Side-chain substitutions in a minibinder against a YokE-like PH domain

The target is a bacterial YokE-like PH domain-containing protein, and the sequence shown may be just one domain of it. The site consists of a β-strand with backbone groups free to pair, together with the face of a neighboring helix.

Target sequence: MIPRSCKAYYYGGLPFKGTRRKGRLWVEGETLCFNVQEGKGGEKIDLRIPFSKMEKIFLTRDNYYGTDTTLFNLTFQDEDGESFTLRFAPVAIIPRRRIALQKRWFDYLASLISSGGNVSPLSTR

Starting minibinder, 64 residues: MLMELEFDGNNYYLYYYDARTGRILWFIISKEQADYILDNPDMDEAELRAFIALLSDAKYEDDQ

In silico complex, binder last:
Amino acid sequence: MIPRSCKAYYYGGLPFKGTRRKGRLWVEGETLCFNVQEGKGGEKIDLRIPFSKMEKIFLTRDNYYGTDTTLFNLTFQDEDGESFTLRFAPVAIIPRRRIALQKRWFDYLASLISSGGNVSPLSTR
Amino acid sequence: MLMELEFDGNNYYLYYYDARTGRILWFIISKEQADYILDNPDMDEAELRAFIALLSDAKYEDDQ
Repeated sequence: MIPRSCKAYYYGGLPFKGTRRKGRLWVEGETLCFNVQEGKGGEKIDLRIPFSKMEKIFLTRDNYYGTDTTLFNLTFQDEDGESFTLRFAPVAIIPRRRIALQKRWFDYLASLISSGGNVSPLSTR
Repeated sequence: MLMELEFDGNNYYLYYYDARTGRILWFIISKEQADYILDNPDMDEAELRAFIALLSDAKYEDDQ
């Protein structure tokens, strides 16, 4: 049910430019967690998104860094009610494995959003 | 961007971005249709257009 912890690229929020970071994505309690250790690629990243703040999930396909890439995107509200979109791509050596991981994460997060109940009044894109 | 698959808690939406015409088509699709996209995220443009042709007539069109 819950996806296993996996390596994932983080492509930042919107608008996006040039800050892809490789880290770990996992679930802890009722929180989605993503972490990048401080190192060659920059400062430490530590993201913790409560399930209750998730609004929608979507898969995009576009050209990133010259490569046609599929990302799953999660929109959530912060404490002030502002919406942010985080973009991720699971990492796997075998392409079929990466597709399966992506679908598993998408489906899991979608199931959490559907159980949330209320539709946001700002359901625009 | 070529396409986007969205779930908003109630419905699955598919958006197709046609760069040649500048049009954005979008559809409300079933879970089964969304699963096909998730299983085949690397469809090329011809395959994606063939898939879109099978969905049904577009209910909503959005021009740019």

The binder's first strand pairs with target Ile57, Leu59 and Arg61, while its first helix lies against target Lys103 and Phe106. All structures and changes in binding described here come from computation, not from measurement. Each mutant is made from the best design so far, the incumbent, and compared with it.

We begin with Leu5Val. Binder Leu5, in the first strand, shares a backbone hydrogen bond with target Leu59 and rests against target Phe106. After this substitution, the binder is predicted to bind far more loosely. The mutant cannot be placed reliably on the target, perhaps because valine, one carbon shorter and branched near the backbone, falls short of the aromatic ring.

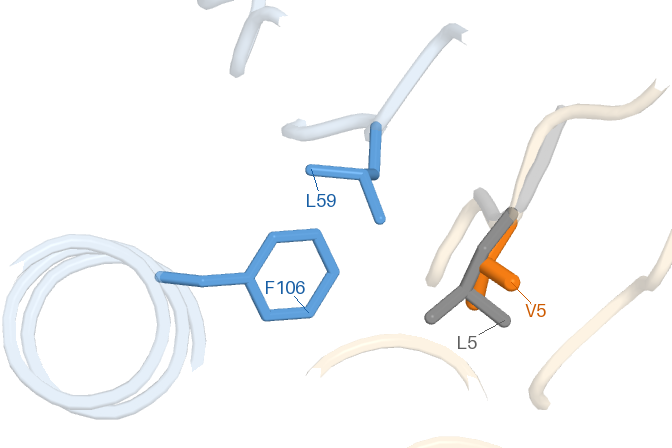
Leu5Val laid onto the incumbent's pose, with the old side chain gray, the new one orange, and target Leu59 and Phe106 blue. Each close-up shows one of several predicted models, with close polar atoms joined by dashes; the text goes by what most predictions agree on, which may be fewer bonds.

Tyr15Gln changes a residue of the binder's second strand that has no consistent contact with the target. If tested, it should come out level with the incumbent, which stays. Glutamine forms no lasting contact either. Binder Met1 leaves target Thr60 and Asp62, and binder Pro41 loses its backbone hydrogen bond to target Arg61, apparently at little cost.

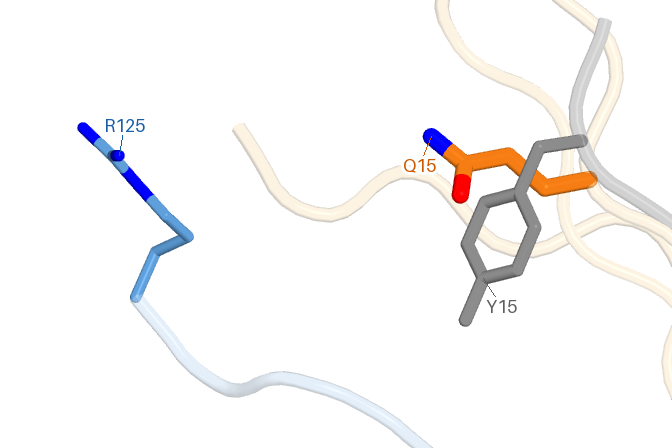
Tyr15Gln, shown with target Arg125.

Ile37Ala shortens a side chain in the binder's first helix that only grazes target Leu59. As a result, predicted affinity decreases sharply, and no dependable bound arrangement emerges. So light a contact hardly explains the loss; isoleucine may instead brace the binder's own helix against its sheet.

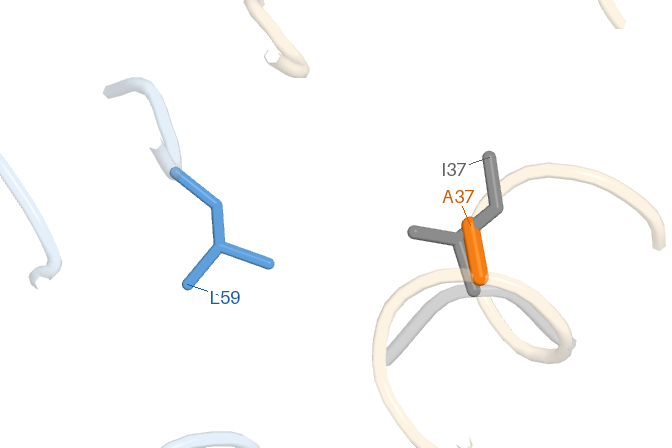
Ile37Ala laid onto the incumbent's pose, with target Leu59.

Tyr15Phe removes just the hydroxyl from binder Tyr15, which has no regular partner on the target. Here is what the substitution is expected to do: leave affinity about unchanged. The new ring is likewise unengaged, and binder Met1 and Pro41 again lose their respective links to target Thr60 and Arg61. Position 15 seems tolerant, and tyrosine stays.

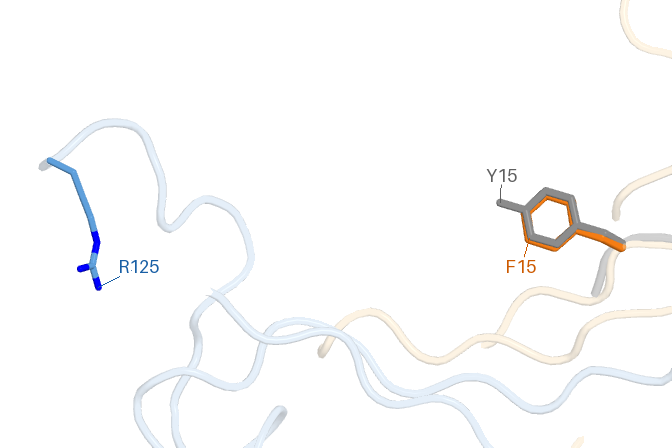
Tyr15Phe, shown with target Arg125.

Now consider Phe7Leu. Binder Phe7 pairs its backbone with target Ile57 and lies against target Ala110 and Ser114. For binding to the target, the prediction is strongly unfavorable. The complex is too uncertain to show new contacts, but those small target residues plausibly leave room for a broad ring that leucine cannot replace.

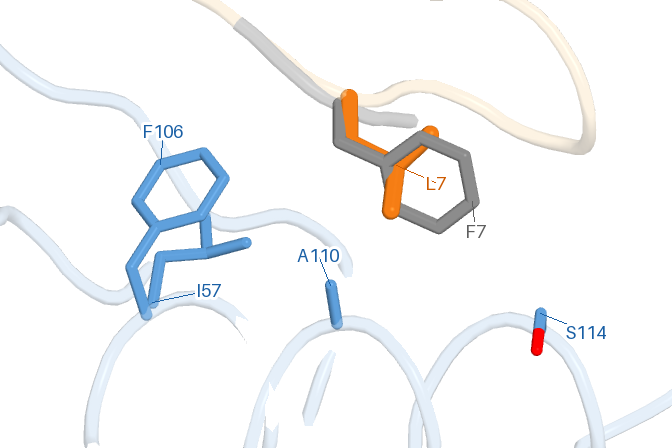
Phe7Leu laid onto the incumbent's pose, with target Ile57, Phe106, Ala110 and Ser114.

Glu4Tyr replaces an acidic residue of the binder's first strand that lies across target Phe58 and Thr60. After this substitution, the binder is expected to bind as before, and glutamate stays. Tyrosine touches the same residues, while binder Met1 and Leu2 slip off target Thr60 and Arg61, respectively. This spot appears to require neither a charge nor a ring.

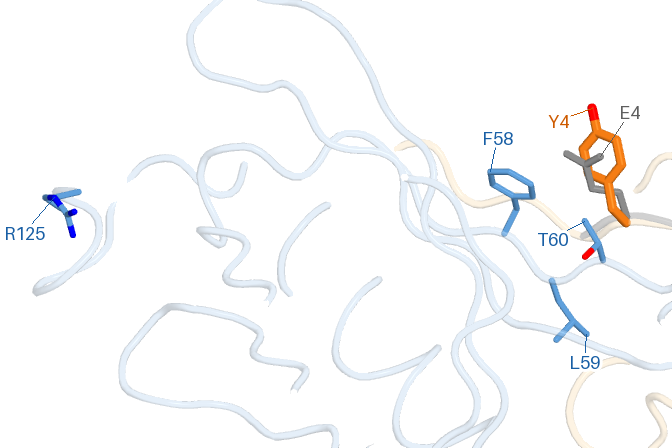
Glu4Tyr, shown with target Phe58, Leu59, Thr60 and Arg125.

Leu5Trp puts the largest side chain where binder Leu5 pairs with target Leu59 and meets target Phe106. If tested, this mutant should come out far behind the incumbent. It finds no convincing position on the target. The indole is probably too bulky to fit while the strands remain paired.

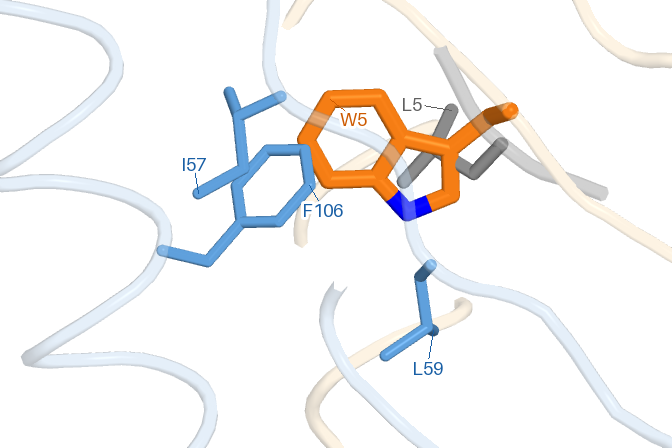
Leu5Trp laid onto the incumbent's pose, with target Ile57, Leu59 and Phe106.

Tyr13Arg brings a positive charge to the binder's second strand, where tyrosine makes no persistent target contact. As a result, predicted affinity increases, and this mutant becomes the incumbent. Arginine does not engage the target either, but binder Asp35 gains a salt bridge to target Lys103. The benefit may be indirect, and the contacts do not show how it arises.

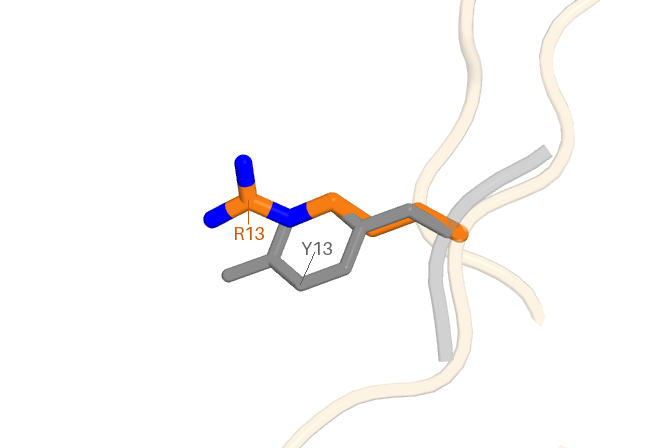
Tyr13Arg, with no target residue near enough to draw.

Asp8Glu and Met43Leu come together, both in binder loops. Asp8 brushes target Glu55 and Ile113, and the backbone of Met43 hydrogen-bonds to target Arg61. Here is what the pair does in the prediction: it lowers affinity greatly. There is no trustworthy complex to inspect, and we cannot say whether one substitution or both are responsible.

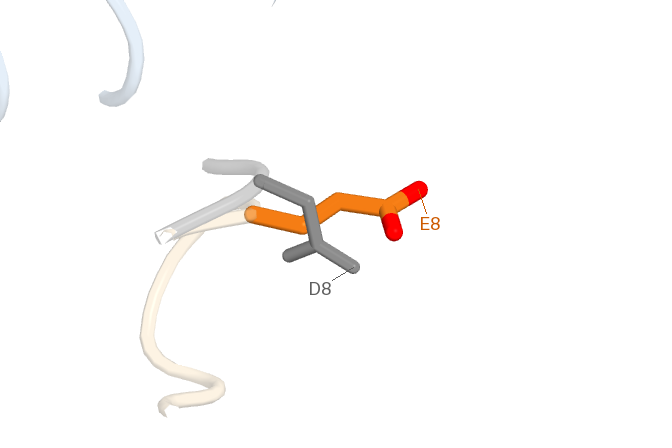
Asp8Glu laid onto the incumbent's pose, with no target residue near enough to draw.

Leu2Phe enlarges a residue near the binder's amino terminus, which in the incumbent leans on target Asp62. The computed effect on binding is neutral, so leucine stays. Phenylalanine makes only glancing contact with target Arg61, suggesting that this charged patch has little use for extra hydrophobic surface.

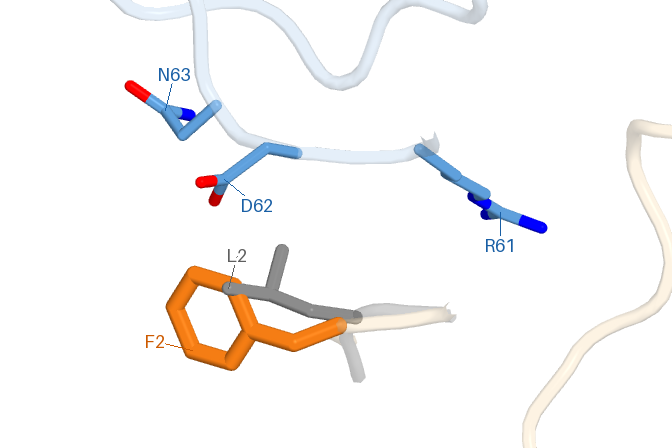
Leu2Phe, shown with target Arg61, Asp62 and Asn63.

Met3Trp and Pro41Ala are combined in one mutant. Binder Met3, in the first strand, touches target Arg61 and pairs with its backbone; binder Pro41, in a loop, sits against target Thr70 and Ile99. After these substitutions, the binder is predicted to bind more tightly, and both join Arg13 in the incumbent.

Trp3 keeps the backbone pairing and spreads over target Leu59, Arg61 and Thr70. Ala41 gives up proline's contacts but hydrogen-bonds through its backbone to target Arg61, while binder Asp42 takes up contact with target Ile99. Perhaps the smaller loop residue makes room for the indole, though neither substitution can be credited alone.

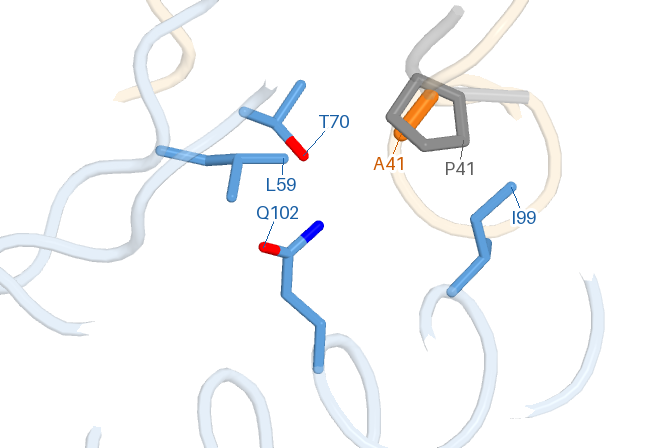
Pro41Ala, shown with target Leu59, Thr70, Ile99 and Gln102.

Phe7Lys exchanges a ring for a flexible, charged chain. Binder Phe7 now nestles against target Ile57, Ala110 and Ser114, still paired with the Ile57 backbone. If tested, the mutant should fall far behind the incumbent. No reliable binding geometry is found. As with leucine, the likely problem is the missing ring, here compounded by the cost of burying a charge.

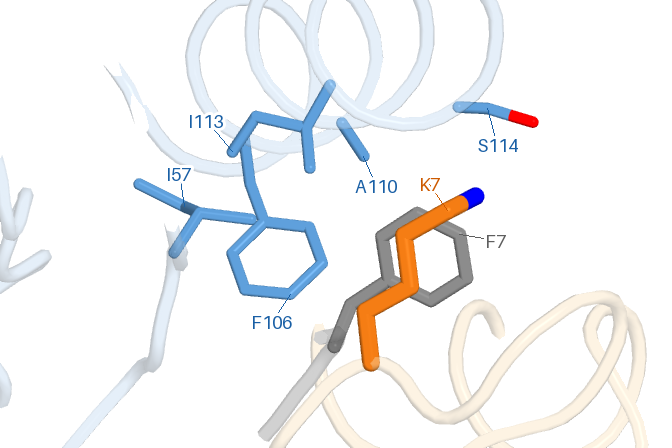
Phe7Lys laid onto the incumbent's pose, with target Ile57, Phe106, Ala110, Ile113 and Ser114.

Gly9Val adds a side chain to a binder loop where glycine skims target Ile113 and Ser114. As a result, modelled affinity decreases. Valine finds no stable partner. Binder Leu2 and Phe7 gain contact with target Arg61 and Phe106, respectively, but binder Met43 loses its hydrogen bond to Arg61. The loop may need a backbone conformation that glycine adopts more easily than valine.

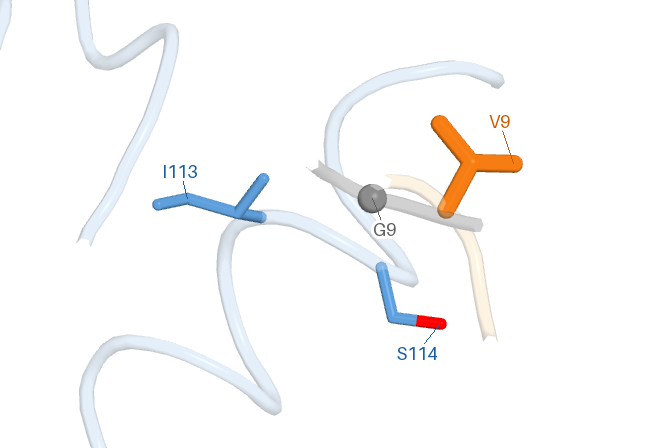
Gly9Val, shown with target Ile113 and Ser114.

Leu2Lys places a positive charge where binder Leu2 touches target Asp62. Here is what this is predicted to do: raise affinity, making the mutant the new incumbent. Lysine keeps that contact, and binder Tyr12 now reaches target Phe106. Attraction to the aspartate could explain why lysine helps where phenylalanine does not, although no salt bridge appears between them.

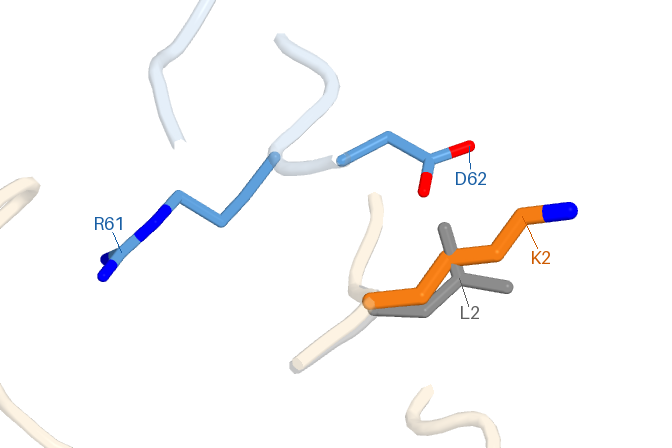
Leu2Lys, shown with target Arg61 and Asp62.

Met1Phe alters the binder's first residue, which makes a backbone hydrogen bond to target Asp68. The predicted effect on binding is unfavorable. Phe1 instead lies against target Arg61 and bonds to it through its backbone, while binder Ala41 and Met43 lose their hydrogen bonds to that arginine. The terminus may be competing with the loop for one partner.

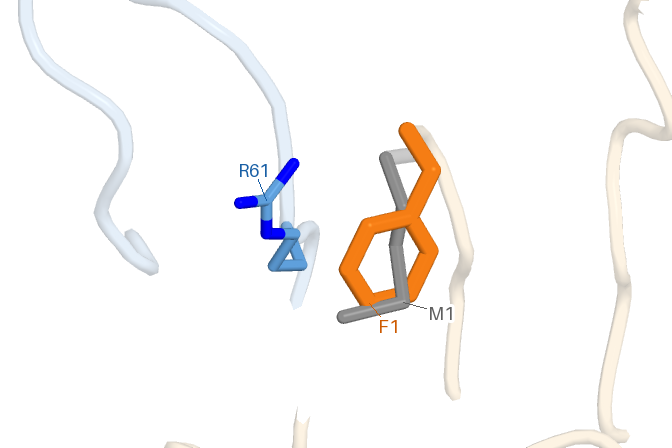
Met1Phe, shown with target Arg61.

Asp39Glu lengthens an acidic side chain in the binder's first helix. Asp39 contacts target Lys103, forms a salt bridge with it, and hydrogen-bonds through its backbone to target Arg96. After this substitution, the binder is expected to bind much as before, and aspartate stays. Glutamate still touches Lys103 but loses both polar interactions, which suggests that neither is essential.

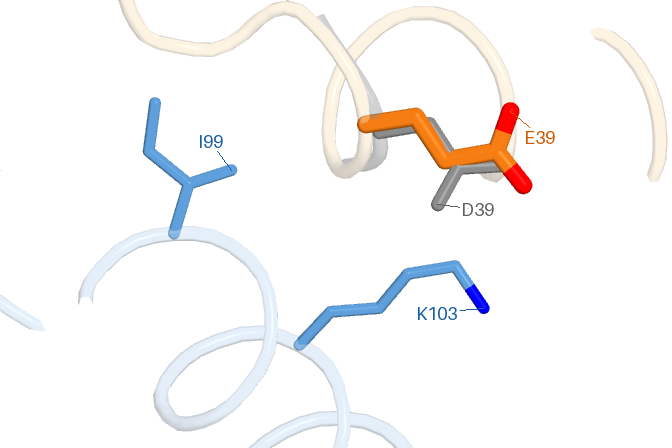
Asp39Glu, shown with target Ile99 and Lys103.

Asn10Lys adds a charge to a binder loop, at a residue with no sustained target contact. If tested, it should come out even with the incumbent, which is retained. Lysine also finds no partner and probably remains in solvent. Binder Met1 picks up a contact with target Arg61, with no evident benefit.

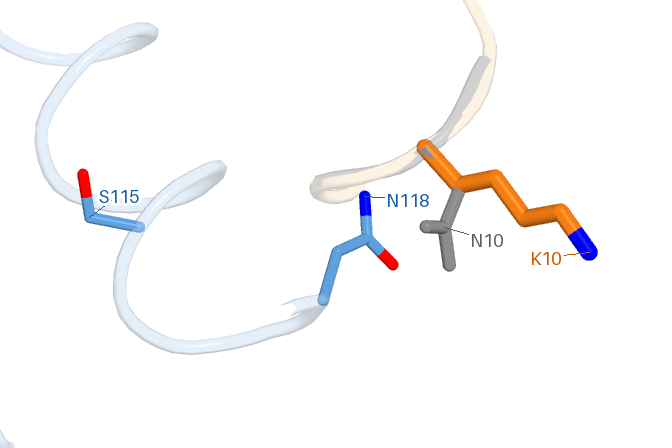
Asn10Lys, shown with target Ser115 and Asn118.

Leu5Gly removes the binder side chain that meets target Phe106, at the position paired with target Leu59. As a result, expected affinity drops steeply, and the mutant has no well-defined placement. Glycine offers nothing to the ring and may also loosen the strand. Taken with valine and tryptophan, it points to a space closely matched to leucine.

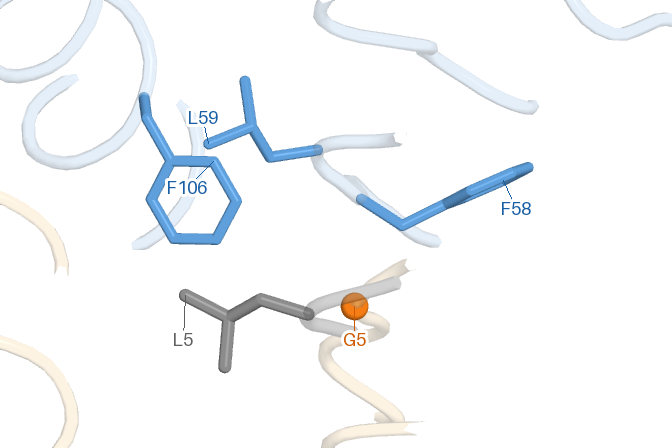
Leu5Gly laid onto the incumbent's pose, with target Phe58, Leu59 and Phe106.

The best design overall carries Leu2Lys, Met3Trp, Tyr13Arg and Pro41Ala. It is predicted to bind far better than the starting design, and its interface is modelled with confidence.

Final sequence: MKWELEFDGNNYRLYYYDARTGRILWFIISKEQADYILDNADMDEAELRAFIALLSDAKYEDDQ

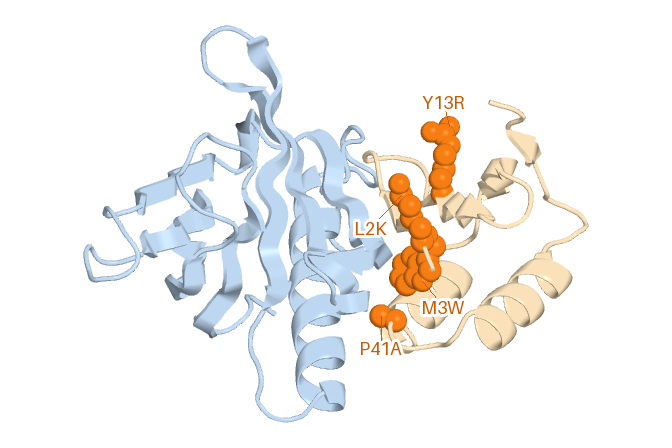
The whole final complex, with the target pale blue, the binder pale orange, and side chains that differ from the start as orange spheres.

What, then, does this target want? The predictions favor a binder strand whose positions 3, 5 and 7 pair with the backbones of target Arg61, Leu59 and Ile57. They favor leucine at 5, against target Phe106, and phenylalanine at 7, against target Ile57, Ala110 and Ser114. Tryptophan at 3 is favored in company with alanine at 41, as is lysine at 2 beside target Asp62. Arginine at 13 helps for reasons that remain unclear.

Along the target helix, the best model has binder Tyr12 and Leu38 covering target Phe106, binder Asp35 and Asp39 forming salt bridges with target Lys103, and binder Asp42 with target Arg96. Binder Glu6 adds another with Lys56 on the target strand. Binder positions 4, 10, 15 and 39 tolerate the substitutions tried.

The predictions argue against shrinking or enlarging binder Leu5, replacing the ring of Phe7 with a chain, trimming Ile37 to alanine, putting valine at 9 or phenylalanine at 1, and combining Asp8Glu with Met43Leu. Binder Ile37 and Gly9 deserve particular care, since they hardly meet the target and yet appear to support the shape it recognizes.